# A nanobody meets a fungal ferroxidase

The target is a ferroxidase from Tremellomycetes: MTTEEYERVSERDMDTLHENLEILCEDFGQGDWEVEYSSGVMNLTIPSHGTYVINKQPPNQQIWISSPVSGPSRFDYVGSEEEGRWVHHRRPEVKLGELLDSEMREILSSEGVDGKEWAGTGLR

The starting nanobody is: QVQLVESGGGLVQAGDSLRLSCAASGRTSSIFGMAWFRQAPGKEREFVAAILGIYGFTYYADSVRGRFTISKDNAKNTVNLRMNSLKSEDTAIYYCAAAKGPLYPWAQVPESYFYWGQGTQVTVSS

Modelled complex:
């Protein structure tokens, strides 16, 4: 994919993620969860569970995450700009949106919060 | 709470394979990750392998990488350790452990794990 295509899909999806993680923090996060997105790097701080770092990695045309639940992972964009998905670079069954959705719901469940009303990350 | 029961230990010869299992029961939905540790006589308990999160991301000590494989069966709430090319240095009591919260990057640290099994002896003769 071209540098311009990467910048469009990555920024679109990071903005989508940021918006939905803000909803997660505000509506489910007990007042002390925080998300910040600046200069291609997103930090989601969950005091009882650790910090997610989610960042664009333009030289590789990837999104990288550091998850306190599952550890570090790297994702390639696969498919068209409109229909593509961020796919784990070694495990094609693992998609970024589904991974984050499942981990957030697992964390909410561990705190006794029903996360079904949270719509998820908005990523495919 | 969570109870962990190891099985599959025994006496084998160098070069053999062995499979350990750890069955988890109780409130297993509270488990964020599971691991195997081992302790040889006169040594500190050492990290062997961990499997973290719903998708099962795996991590290994350098001494076992390429020889051991950790896996889990979510339907049975079991974690397995397949040990190939066993050496006398692998002789130890093997412990299953489980974390009740996220633990990366501290998966290799025994203090990160809240639940522990009783251990199963593995003896590798030359």
């Amino acid at each position: 994919m071209t540098t311009e295509e990467y910048e469009r899909v990555s920024e679109r999806d990071m903005d989508t993620l940021h918006e939905n993680l803000e909803i997660l923090c505000e509506d489910f996060g007990q007042g002390d969860w925080e998300v910040e997105y600046s200069s291609g790097v997103m930090n989601l701080t969950i005091p009882s569970h650790g910090t997610y770092v989610i960042n664009k990695q333009p030289p590789n045309q990837q999104i990288w995450i550091s998850s306190p639940v599952s550890g570090p992972s790297r994702f390639d964009y696969v498919g068209s700009e409109e229909e593509g998905r961020w796919v784990h670079h070694r495990r094609p069954e693992v998609k970024l949106g589904e991974l984050l959705d499942s981990e957030m719901r697992e964390i909410l469940s561990s705190e006794g919060v029903d996360g079904k009303e949270w719509a998820g990350t908005g990523l495919r | 709470q969570v109870q962990l029961v190891e099985s599959g230990g025994g006496l084998v010869q160098a070069g053999d394979s062995l499979r350990l299992s750890c069955a988890a029961s109780g409130r297993t939905s509270s488990i964020f990750g599971m691991a195997w540790f081992r302790q040889a006589p006169g040594k500190e308990r050492e990290f062997v392998a961990a499997i973290l999160g719903i998708y099962g991301f795996t991590y290994y000590a350098d001494s076992v990488r390429g020889r051991f494989t950790i896996s889990k069966d979510n339907a049975k709430n079991t974690v397995n350790l397949r040990m190939n090319s066993l050496k006398s240095e692998d002789t130890a009591i093997y412990y299953c452990a489980a974390a009740k919260g996220p633990l990366y990057p501290w998966a290799q640290v025994p203090e990160s794990y809240f639940y522990w099994g009783q251990g199963t002896q593995v003896t590798v003769s030359s």

The site spans a target helix carrying S102, E106, I107 and S110, a loop and strand running from P68 to P72, and neighbors such as H49, H88 and R91. All three of the nanobody's binding loops, CDR1 to CDR3, touch it. Numbering runs sequentially along each chain and follows no antibody scheme.

Every structure here is a prediction, and every change in binding is computed rather than measured. Each mutant is built on the current lead, the best design so far, and compared with it.

## CDR2 and the strand at S70

What does F57N do? It is predicted to destabilize the complex severely. The binder's F57 rests against target S70 and H88, and the mutant has no reliable bound structure. A small, polar asparagine probably cannot replace the ring's broad surface.

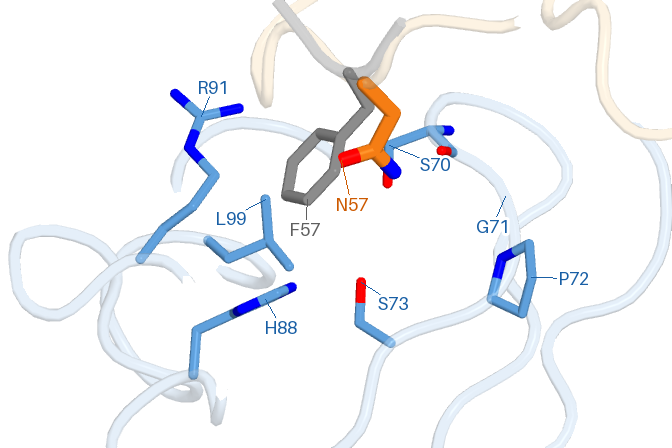
F57N is laid onto the earlier pose near target S70 and H88, with the old side chain gray, the new one orange and target residues blue. Each close-up shows one of several predicted models, with close polar atoms joined by dashes; the discussion ignores those that don't recur across predictions.

How about F57L+Y59K+P102T+L103G? The model predicts strong destabilization and cannot place the binder with confidence. Besides F57, this alters Y59, which hydrogen-bonds to the target's S70 backbone; P102, which lies against target H49, P68 and V69; and L103, whose backbone bonds to that of target P68. No single substitution can be blamed.

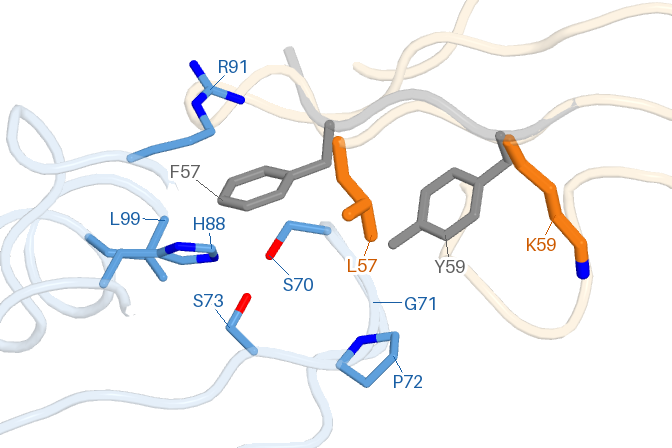
F57L and Y59K are overlaid on the earlier pose beside target S70, P72 and H88.

What happens with Y59T alone? It too is predicted to destabilize the complex greatly, leaving the binding geometry uncertain. Threonine keeps a hydroxyl, but is probably too short to reach the target's S70 backbone as tyrosine does.

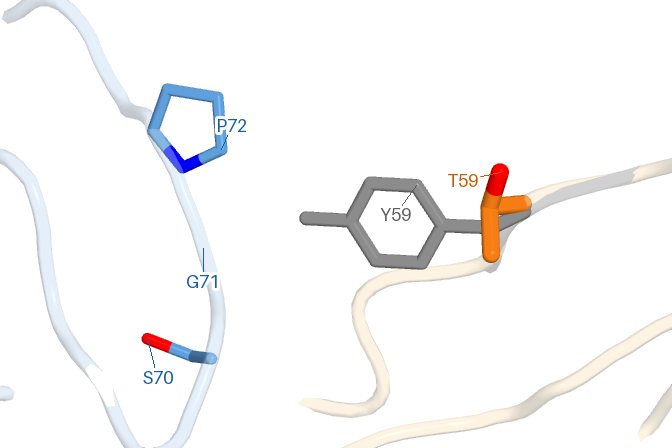
Y59T is placed on the earlier pose next to target S70, G71 and P72.

## CDR3 and the target's loops

Does G101R change anything? It is predicted to stabilize the complex and becomes the current lead. The binder's glycine makes no lasting contact, whereas arginine hydrogen-bonds to the backbone of target S48. A long side chain tipped with hydrogen-bond donors is well suited to reaching a loop carbonyl, which may explain the gain.

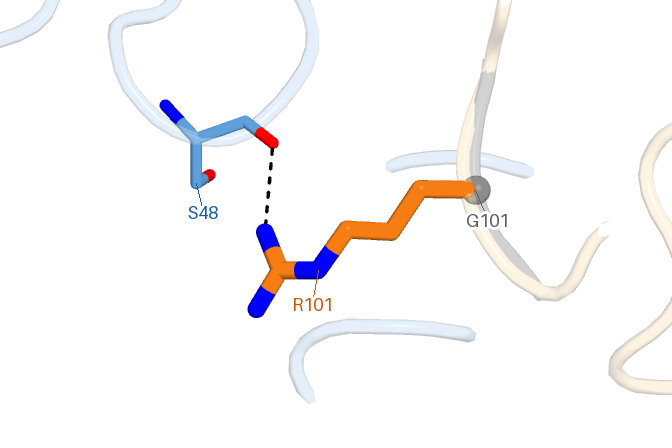
G101R is shown with target S48.

Where does F32L+I54V+R101L+Y104R take the design? Toward a far less stable predicted complex, with no trustworthy structure. The binder gives up the arginine that bonds to target S48, shrinks F32 and I54 against the target helix, and loses the Y104 ring lying on target P68, G71 and P72. Any of these could contribute.

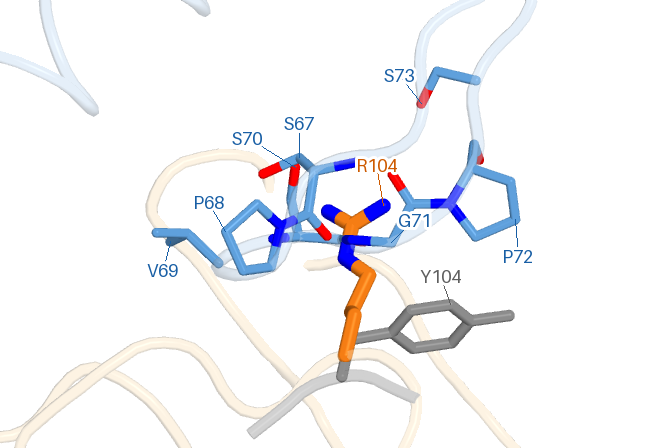
Y104R is overlaid on the earlier pose along target S67 to S73.

And Y104D by itself? This is predicted to destabilize the complex sharply, and the mutant's placement is unresolved. The binder's Y104 both bonds backbone to backbone with target P68 and covers P68, G71 and P72. Aspartate could in principle keep the bond, but a short, charged group seems a poor match for prolines and glycine.

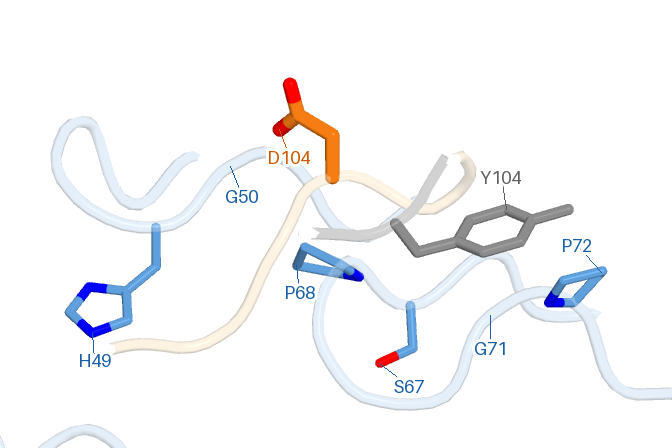
Y104D appears with target P68, G71 and P72.

## CDR1 and the target helix

What is the effect of I31V? Predicted stability is essentially unchanged, so the current lead keeps I31. Both side chains only graze target E106, so trimming one carbon apparently costs little.

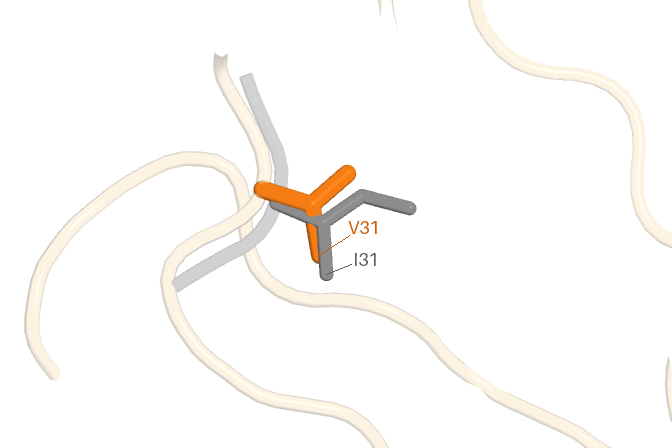
I31V is shown with no target residue near enough to draw.

How does its neighbor respond to F32V? The substitution is predicted to destabilize the complex heavily, and no dependable pose emerges. The binder's F32 bridges target H49 and V69 to helix residues E106, I107 and S110. Valine is also hydrophobic, but likely too small to span that space.

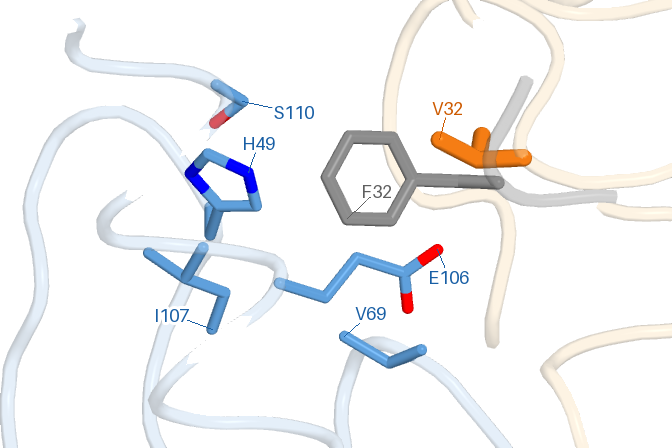
F32V is seen among target H49, V69, E106, I107 and S110.

## The stretch from P68 to P72

What follows from P102R? A large predicted destabilization, with no clear bound arrangement. The binder's compact proline nestles against target H49, P68 and V69. Arginine may crowd that spot while also removing proline's restraint on CDR3.

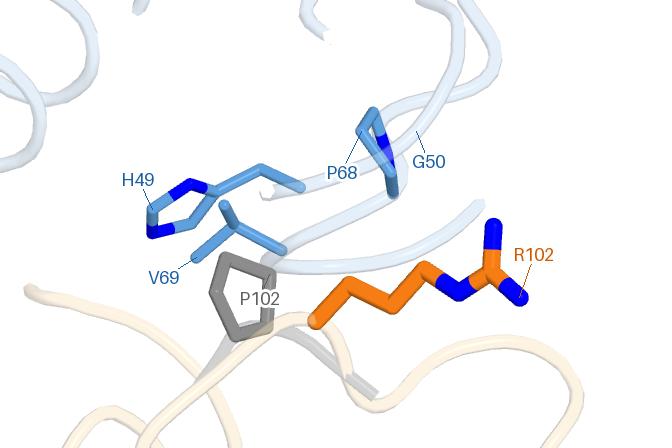
P102R is drawn with target H49, P68 and V69.

How does Y59I fare? It is predicted to destabilize the complex greatly. In the current lead, Y59 bonds to the target's S70 backbone and also leans on P72, while isoleucine holds no steady contact. Nearby contacts shift too: binder G53 gains a backbone bond to target V69, but binder G56 loses its bond to target R91, and binder F32 leaves target H49. Together with Y59T, this suggests that tyrosine's reach matters.

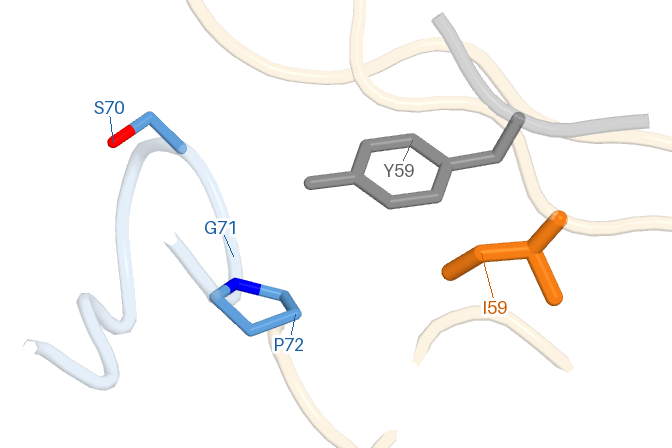
Y59I is shown beside target S70, G71 and P72.

What about P102S? It is predicted to destabilize the complex, though less than P102R. Serine retains the contacts with target H49, P68 and V69 and adds hydrogen bonds to H49, so the contacts do not explain the loss. Proline's stiffness may be what is missing.

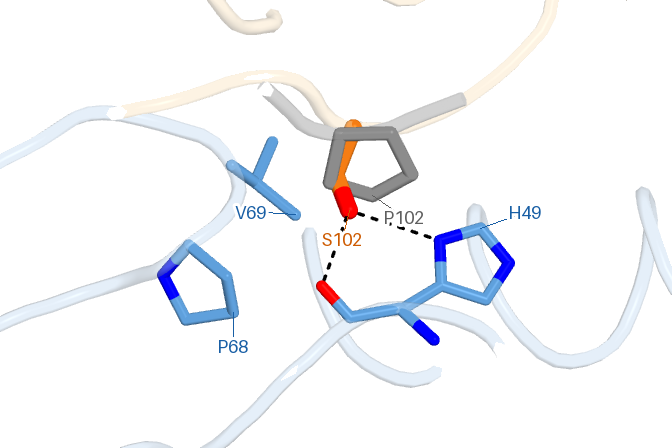
P102S appears next to target H49, P68 and V69.

What comes of I31R+G53I+Y59M+P102N? The combination is predicted to destabilize the complex severely, and its structure cannot be pinned down. It replaces the binder's Y59 and P102, both already sensitive, and adds bulk where I31 and G53 brush target E106 and V69, respectively. Their separate effects are unknown.

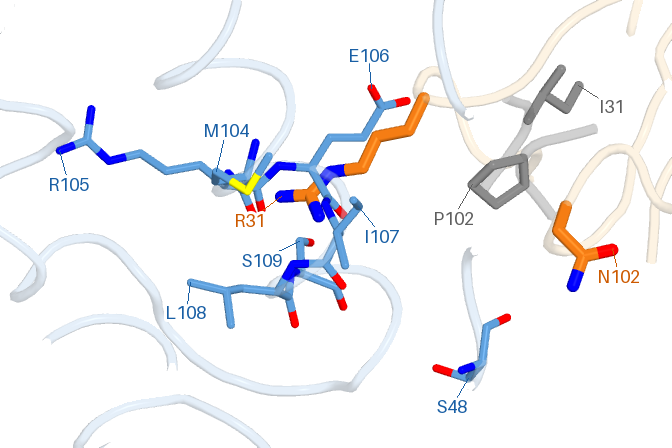
P102N and I31R are laid onto the earlier pose with target S48 and M104 to S109.

## CDR2 and CDR3 across the site

Does Y55F make a difference? Predicted stability stays about level, and the current lead retains Y55. Phenylalanine preserves the backbone hydrogen bond to target R91 and the packing against V94 and L99, while also touching target E98. The tyrosine hydroxyl therefore looks dispensable.

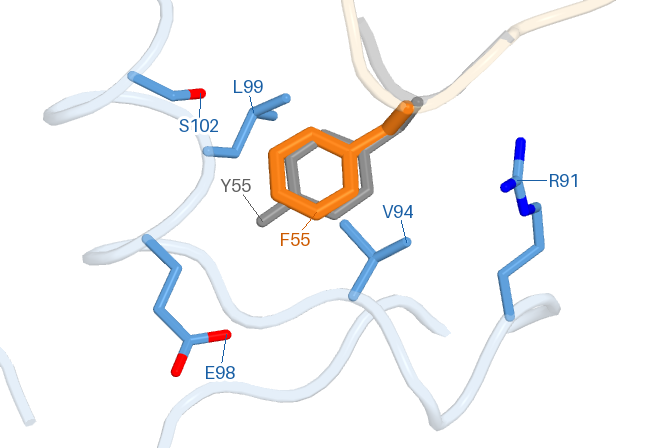
Y55F is shown with target R91, V94, E98 and L99.

What does L103V bring? It is predicted to stabilize the complex and joins G101R in the current lead. Leucine's backbone bond to target P68 gives way to a glancing contact. Binder F57 picks up target V94, but binder I54 leaves target E106 and binder G56 loses its bond to target R91. These contacts offer no clear reason for the gain.

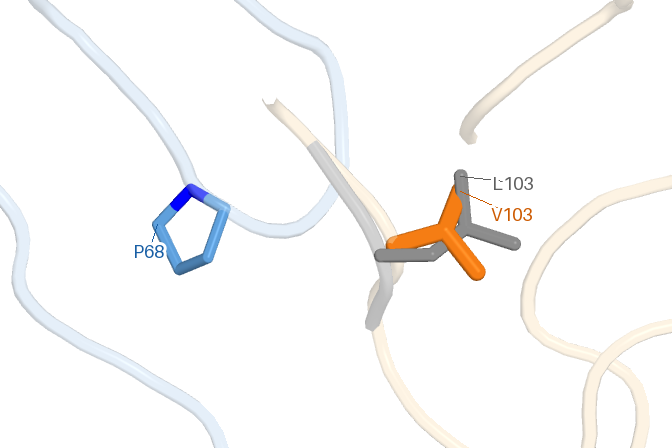
L103V is drawn beside target P68.

How does the interface take L52M? The model expects it to destabilize the complex strongly. Either residue only skims target V69 and S70, and the one contact lost is between binder F57 and target V94. That hardly accounts for so large an effect; perhaps the branched leucine helps shape CDR2.

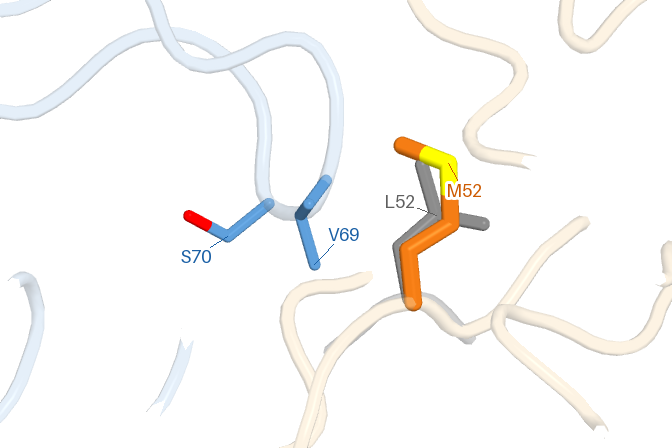
L52M appears with target V69 and S70.

What happens with I54S+Y104W+W106R+A107P? The set is predicted to stabilize the complex and is carried forward. Binder position 54 trades packing on target S102 for a hydrogen bond to target E106. Binder W104 keeps tyrosine's backbone bond to target P68 and lays a larger ring over P68, G71 and P72. Binder positions 106 and 107 have no persistent target contact before or after. Elsewhere, binder G56 regains its bond to target R91, and binder F57 exchanges target V94 for L99. The new bond and broader ring are plausible contributors, but neither is tested alone.

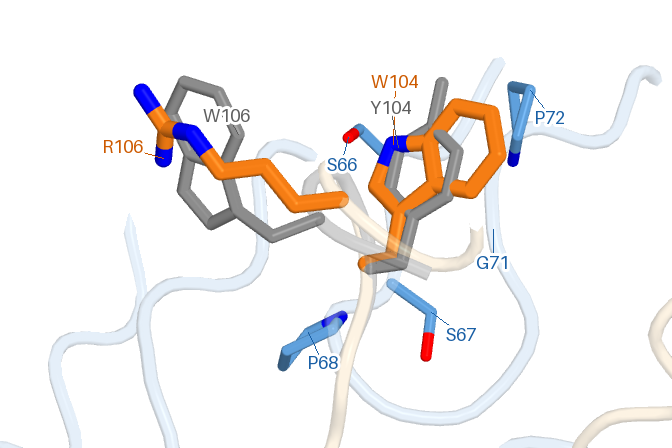
Y104W and W106R are shown with target S66, S67, P68, G71 and P72.

## The whole interface

The best design carries I54S+G101R+L103V+Y104W+W106R+A107P and is predicted to form a far more stable complex than the starting nanobody.

Its sequence is: QVQLVESGGGLVQAGDSLRLSCAASGRTSSIFGMAWFRQAPGKEREFVAAILGSYGFTYYADSVRGRFTISKDNAKNTVNLRMNSLKSEDTAIYYCAAAKRPVWPRPQVPESYFYWGQGTQVTVSS

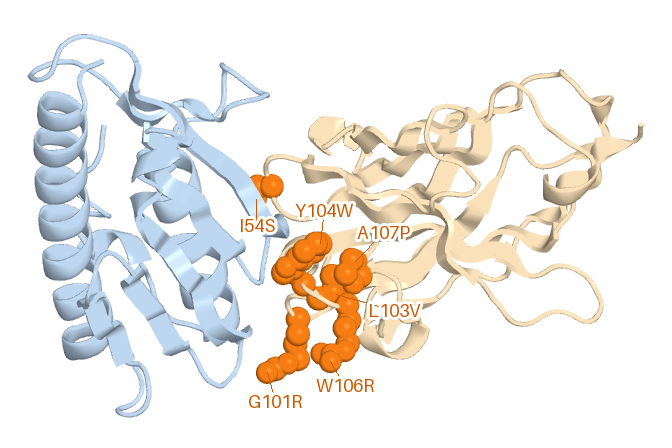
The final complex shows the target in pale blue and the binder in pale orange, with side chains that differ from the start as orange spheres.

The predictions favor a binder anchored by aromatic side chains: F32 between the target helix and V69, F57 against target S70 and H88, Y59 reaching the target's S70 backbone, and tyrosine or tryptophan at 104 over target P68, G71 and P72. At binder position 55, tyrosine and phenylalanine serve about equally.

Around these anchors, they favor a binder with proline at 102, leucine at 52, valine at 103 and an arginine at 101 that can reach the backbone of target S48. Serine at 54 offers target E106 a polar partner, though it is supported only as part of a group. The changes to avoid are shrinking the aromatic anchors, swapping them for polar or charged residues, and replacing the binder's P102 or L52, even when the contacts appear to survive.